# Designing a minibinder against a class II glutamine amidotransferase

The target, from Nocardia cyriacigeorgica: MGRPPPADALRLLLTAVLAHAPAARLNFLLGDGSTIWATAWEHALSALVTDDYAIVASEPYDADPRWRPIPEHSLVCAAPGRLTIEPLDRAVNE

The starting 90-residue binder: MSKKEKKELKKAIKEFKEFAEEYEDYDVGFLLTLPDGKFIADVFDRKETAIAFPINEDKILEVMIAIKDPEKRKKLAEKVKKKIEEKLKQ

Co-folded model of the target and the binder:
């Protein structure tokens, strides 16, 4: 399969969508069951990561103090026990 | 929305749908808010990890979960749905 892996795929998708709709405010979410990749672009996004599971949401739905807001223009990778955040302001085809 | 903006939006939706078809073995979520406050949302829930709930006329909550064990994943998804439903009834 010649398709890009998840993080690269979301960067390309975001670039393509913003080329068509540059004023869009949007989140993309992509998951295989064990890992979540997401983009935050002019739209709120939050993550809750524990050793056992990860959750990404457009906004927190409860008062759990472990909810973290995701910085604007970010690509997020979330999995049980792991949260990584990279900026999207760089070119998607890094 | 102008005719140009409607055409641009239609192309963006096409990009998302083609992406979801190409990544058919993933759950995919898309939430887009337009300048006038209207939104477009879609989820492709193949692995039972993507959840979308309308909060009100102008807002939708999109959630995705990750957990290694598929049976625990199903239980977590149900728990998350119940928590959201309880919040919306406040």
């Amino acid at each position: 399969m010649g398709r890009p892996p998840p993080a690269d795929a979301l960067r390309l998708l975001l670039t393509a969508v913003l080329a068509h709709a540059p004023a869009a405010r949007l989140n993309f979410l992509l998951g295989d069951g064990s890992t979540i990749w997401a983009t935050a672009w002019e739209h709120a996004l939050s993550a809750l990561v524990t050793d056992d599971y990860a959750i990404v949401a457009s906004e927190p739905y409860d008062a759990d103090p472990r909810w973290r807001p995701i910085p604007e223009h970010s690509l997020v990778c979330a999995a049980p026990g792991r949260l990584t955040i990279e900026p999207l302001d760089r070119a998607v085809n890094e | 929305m102008s005719k140009k903006e409607k055409k641009e939006l239609k192309k963006a939706i096409k990009e998302f749908k083609e992406f979801a078809e190409e990544y058919e073995d993933y759950d995919v979520g898309f939430l887009l808010t337009l300048p006038d406050g209207k939104f477009i949302a879609d989820v492709f829930d193949r692995k039972e990890t993507a959840i979308a709930f309308p909060i009100n006329e102008d807002k939708i909550l999109e959630v995705m979960i990750a957990i290694k064990d598929p049976e625990k994943r199903k239980k977590l998804a149900e728990k998350v749905k119940k928590k959201i439903e309880e919040k919306l009834k406040q």

At the site, binder strands 1 and 4 paired with target strands around Leu29 and Val56. Helix 1 lay against the target helix bearing Leu13 and His20, and helix 2 covered target Tyr53 and Tyr61. All structures and binding effects here were predicted by computation, not measured in experiments.

Each candidate was compared with the template, the best design up to that point. Substitutions always refer to the binder.

## The paired strands

The first candidate was Thr33Ile + Glu62Leu. Thr33, in strand 1, had hydrogen-bonded to target His43 and paired with the backbone of target Arg25, while Glu62, in strand 4, had bonded to target Ser58 through its backbone. Put simply, the pair was predicted to make the binder stick more tightly, and it became the template. The backbone bonds survived, Ile33 traded its hydrogen bond for packing against target Arg25 and His43, and Leu62 reached target Leu29. Added nonpolar contact probably helped, though neither substitution was tested alone.

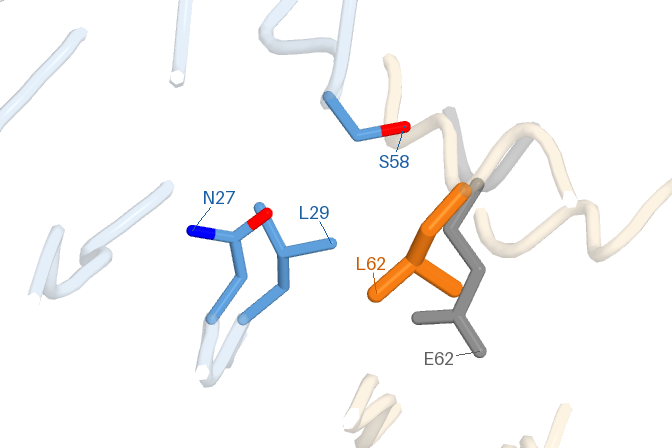
Glu62Leu beside target Asn27, Leu29 and Ser58, with the old side chain gray, the new one orange and target residues blue. Dashes in these pictures mark polar contacts in a single prediction; the text counts only contacts that most of the models share.

Next came Tyr23Glu + Met64His. Tyr23, in the loop after helix 1, had touched target Arg3 and Ala9 and bonded to the Pro4 backbone; Met64, in strand 4, had rested on target Leu29, Leu30, Gly31 and Ile36. One would expect this variant to bind about as tightly as the template, which stayed. Glu23 gave up target Ala9 and Pro4 but formed a salt bridge with Arg3, and His64 lost only target Gly31. Gains and losses may have balanced.

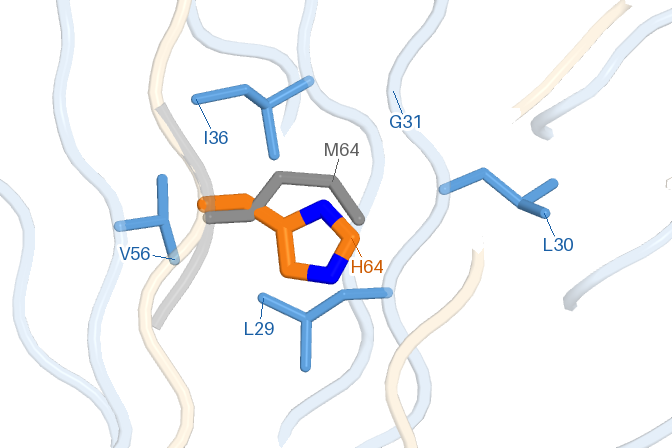
Met64His among target Leu29, Leu30, Gly31, Ile36 and Val56.

Leu31Pro altered a strand 1 residue whose backbone had paired with target Asn27. Taken on its own, it appeared to disfavor predicted binding and was dropped. Pro31 touched target Asn27, but the backbone bond was gone. Proline has no amide hydrogen to donate, which likely explained the loss.

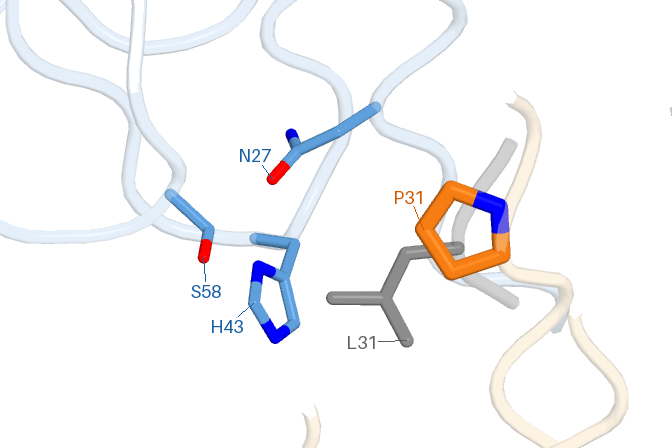
Leu31Pro near target Asn27, His43 and Ser58.

Ala66His replaced a strand 4 methyl group nestled against target Ser34, Thr35 and Ile36. Had it gone ahead, the template would have been by far the better predicted binder, so it was discarded. His66 bonded to the backbone of target Gly33 but lost Thr35, and binder Ile67 lost its own backbone bond to that glycine. The ring probably crowded a space suited to something small.

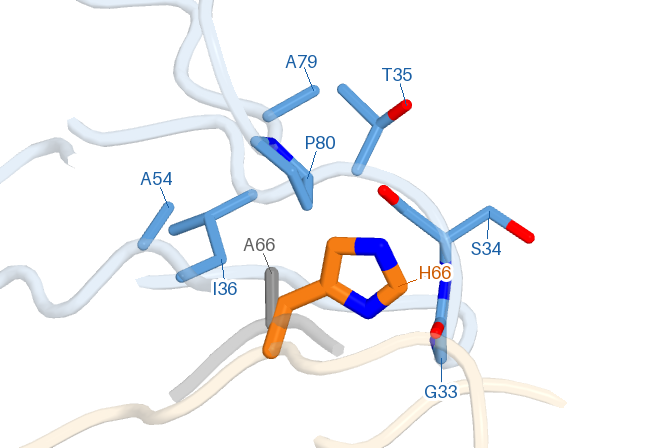
Ala66His with target Gly33, Ser34, Thr35, Ile36, Ala54, Ala79 and Pro80.

## Helix 1 and the surrounding contacts

Ala12Gln lengthened a helix 1 residue that had only grazed target Val17, His20 and Ala21. For predicted binding it was inconsequential, and the template stood. Gln12 settled against target Val17 and Ala21, while binder Leu32 lost target Ala24. There seemed to be room here, but little reward for filling it.

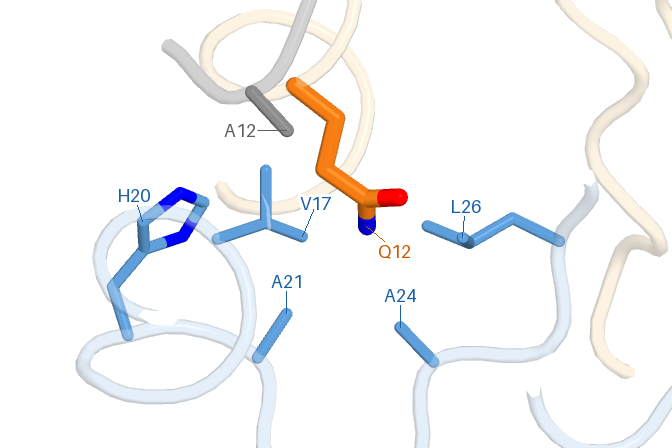
Ala12Gln facing target Val17, His20, Ala21, Ala24 and Leu26.

In Lys11Pro + Ile67Thr, the helix 1 lysine had leaned on target His20, and the isoleucine, just beyond strand 4, on target Tyr53. Together these substitutions had a neutral influence on modelled binding and were not kept. Pro11 still touched target His20; Thr67 lost target Tyr53 but held its backbone bond to Gly33. Neither original side chain seemed essential, although proline usually strains a helix.

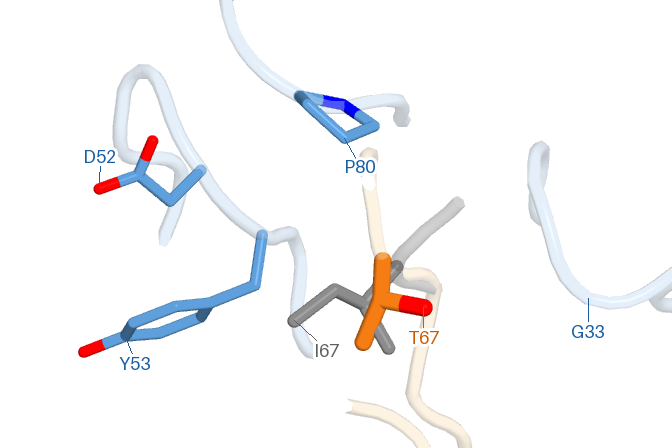
Ile67Thr near target Gly33, Asp52, Tyr53 and Pro80.

Ala12Ile + Gly29Tyr combined the lightly engaged helix position with a strand 1 glycine paired to the backbone of target Leu29. In short, the binder was predicted to stick less tightly, and the template remained. Ile12 met target Val17 and His20, and Tyr29 kept the pairing while adding side-chain contact with target Leu29. These gains did not explain the decline. Since position 12 had accepted glutamine, crowding by tyrosine was plausible, but isoleucine could not be cleared.

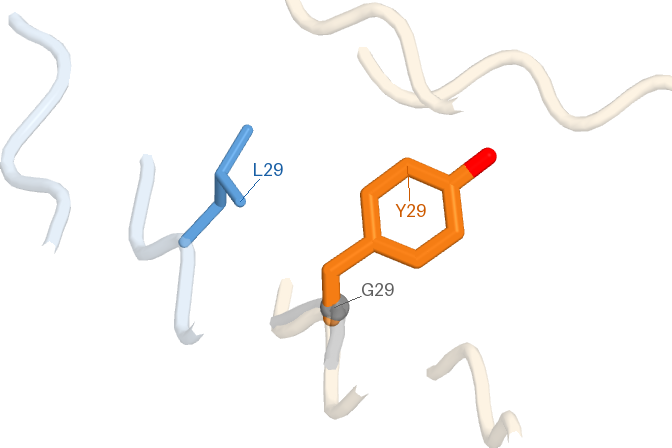
Gly29Tyr against target Leu29.

Phe19Leu + Met64His followed. Phe19, in helix 1, had covered target Ala9, Leu10, Leu13 and Leu30, the last also touched by binder Met64. This variant would be expected to bind more weakly than the template, and it was set aside. Leu19 no longer reached target Leu10, and His64 lost target Leu30 and Gly31. Histidine had been tolerated in an earlier pair, so suspicion fell on removing the aromatic ring, or on thinning this hydrophobic patch from both sides.

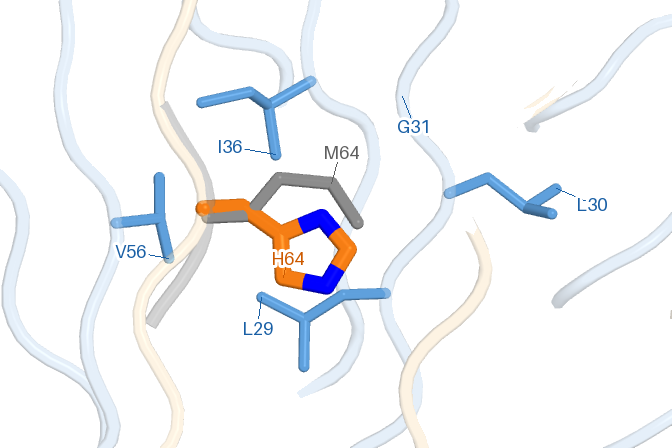
Met64His with target Leu29, Leu30, Gly31, Ile36 and Val56.

Tyr23Phe removed the hydroxyl from the loop residue bonded to the backbone of target Pro4. By itself it appeared binding-neutral in the predictions and was not adopted. Phe23 lost that bond, retained target Arg3 and Ala9, and gained Leu30. The bond was apparently dispensable, or repaid by the added packing.

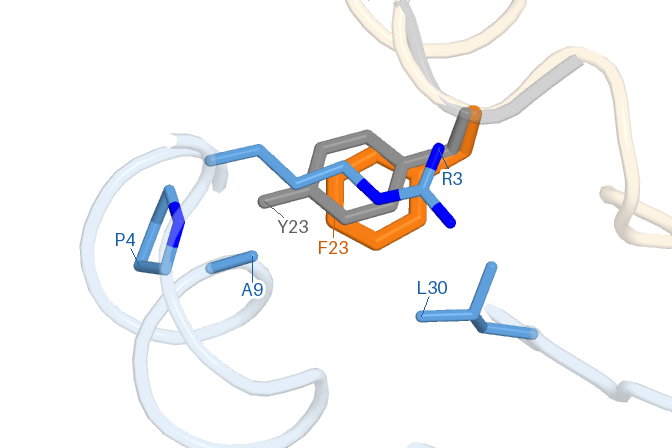
Tyr23Phe among target Arg3, Pro4, Ala9 and Leu30.

Glu8Val replaced a helix 1 residue hydrogen-bonded to target His20. Had it gone ahead, it would have roughly matched the template as a predicted binder, so nothing changed. Val8 only brushed target His20 and Ala21, while binder Glu15 took up a hydrogen bond to the histidine, possibly compensating.

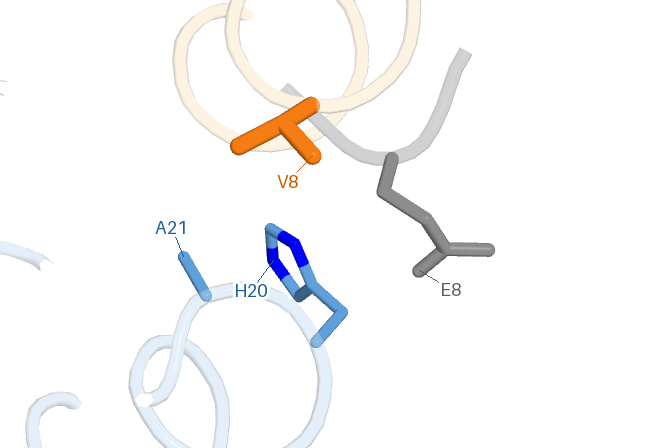
Glu8Val near target His20 and Ala21.

Glu22Trp changed the end of helix 1, where glutamate had touched target Arg3 and bonded to it through the backbone. For computed binding it made little difference, and the template was retained. Trp22 kept both interactions and added target Pro4. Extra contact with this probably flexible terminal segment seemed worth little.

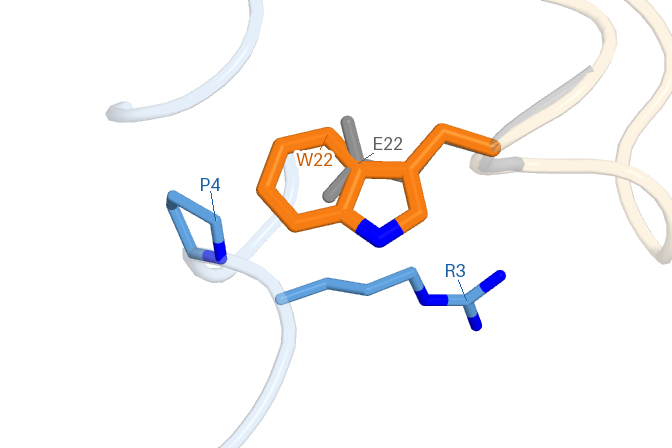
Glu22Trp beside target Arg3 and Pro4.

## The binder's sheet and helix 2

Phe39Pro altered a strand 2 residue with no lasting target contact. This substitution favored predicted binding and joined the template. Pro39 made no lasting contact either, although the hydrogen bond to target His20 passed from binder Glu8 to Glu15. Similar shifts had accompanied neutral candidates, so the contacts did not explain the gain; an effect on the binder's own shape was possible.

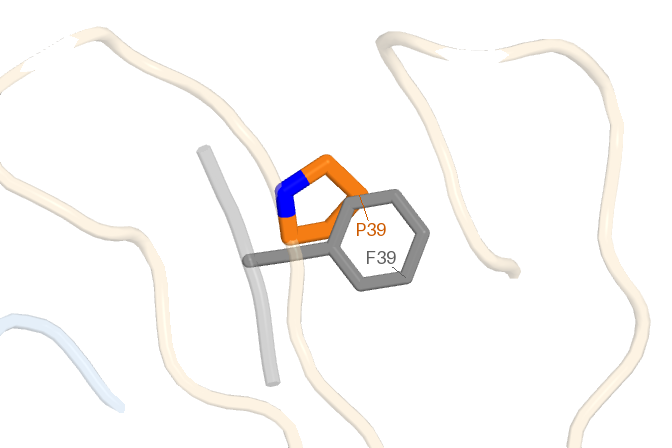
Phe39Pro, with no target residue close enough to be drawn.

Tyr23Glu + Ala66Thr revisited the loop tyrosine beside target Arg3, Pro4 and Ala9, and the alanine against target Ser34, Thr35 and Ile36. Put simply, the binder was predicted to stick far less tightly, and both were dropped. Glu23 held only a salt bridge to target Arg3, while Thr66, like histidine before it, lost target Thr35. Because Glu23 had been tolerated in another pair, extra bulk at position 66 was the likelier cause.

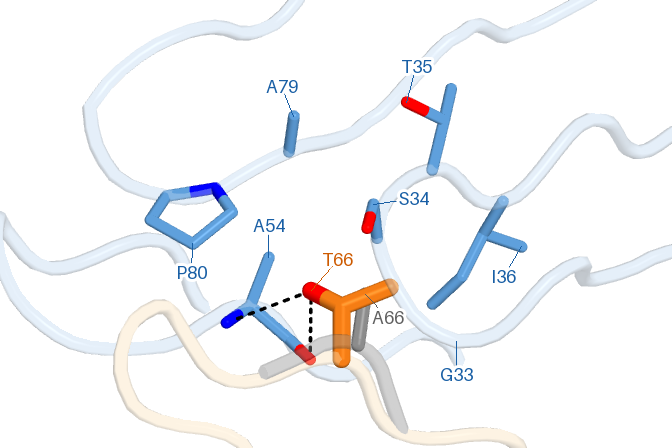
Ala66Thr with target Gly33, Ser34, Thr35, Ile36, Ala54, Ala79 and Pro80.

Leu61Ile + Met64Ala changed strand 4, where leucine had touched target Glu59 and Tyr61, and methionine had spanned target Leu29, Leu30, Gly31 and Ile36. One would expect weaker binding from this variant, so the template stayed. Ile61 lost target Tyr61, and Ala64 lost target Leu30 and Gly31 while keeping its backbone pairing with Val56. Either loss of packing could have mattered.

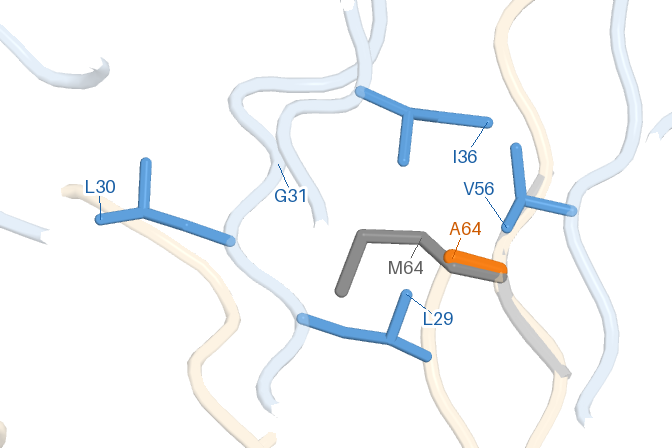
Met64Ala among target Leu29, Leu30, Gly31, Ile36 and Val56.

Leu61Ile then appeared alone, again replacing the leucine beside target Glu59 and Tyr61. On its own it looked neutral for predicted binding and was not kept. Ile61 again touched only target Glu59. That pointed to Met64Ala as the main liability in the preceding pair, probably because alanine left the hydrophobic patch underfilled.

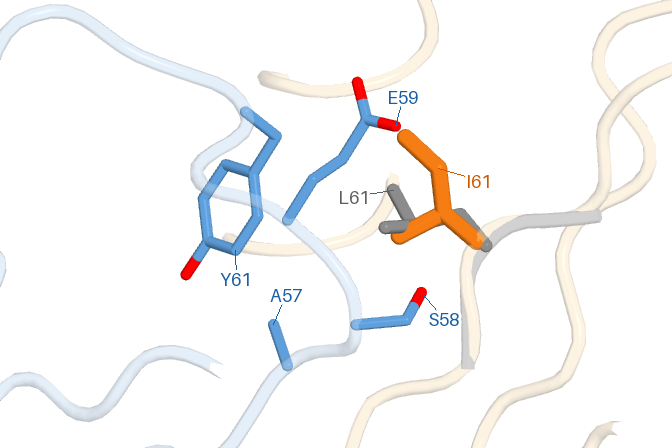
Leu61Ile near target Ala57, Ser58, Glu59 and Tyr61.

Val28Ala trimmed a strand 1 residue in marginal contact with target Leu29 and Leu30. Had it gone ahead, predicted binding would have been about equal, and the template stood. Ala28 stayed just as marginal, suggesting that valine had contributed little to the interface.

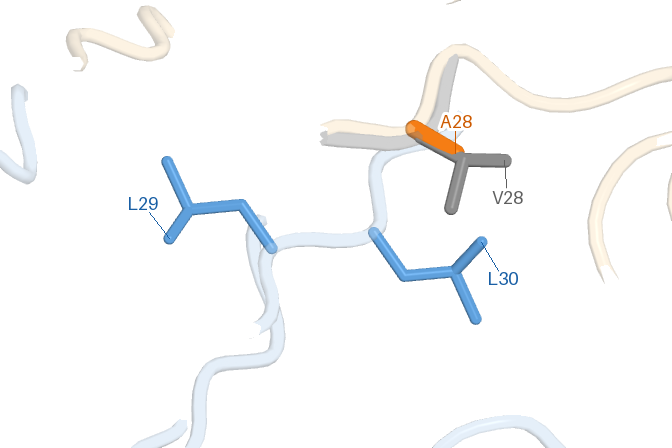
Val28Ala beside target Leu29 and Leu30.

Lys87Phe replaced a helix 2 residue lying against target Tyr61. For predicted binding it was of no real consequence and was not adopted. Phe87 only skimmed target Glu59 and Tyr61. Other helix 2 residues still covered that tyrosine, perhaps making this contact expendable.

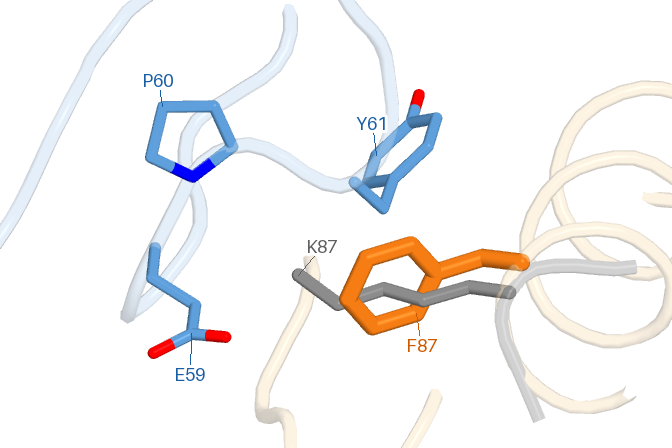
Lys87Phe near target Glu59, Pro60 and Tyr61.

## What the target wanted from a binder

The best design, Thr33Ile + Phe39Pro + Glu62Leu, had a confidently modelled interface and was predicted to bind better than the start.

Its sequence: MSKKEKKELKKAIKEFKEFAEEYEDYDVGFLLILPDGKPIADVFDRKETAIAFPINEDKILLVMIAIKDPEKRKKLAEKVKKKIEEKLKQ

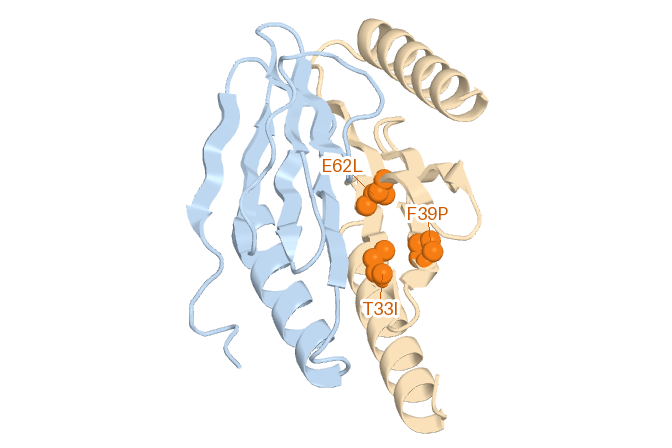
The final complex, with the target pale blue, the binder pale orange and side chains that differ from the start as orange spheres.

The predictions favored intact backbone pairing along binder strands 1 and 4, with substantial hydrophobic side chains, Phe19 and Met64, over the patch around target Leu30. They favored nonpolar Ile33 and Leu62 as a pair, and Pro39 for reasons the contacts left unclear. Small residues looked best at binder position 66 and, less certainly, at position 29.

Peripheral binder positions such as 8, 22, 23 and 87 accepted different chemistry without predicted gain. The changes to avoid, by these predictions, were proline at the paired position 31, added bulk at position 66, and probably smaller side chains at positions 19 and 64.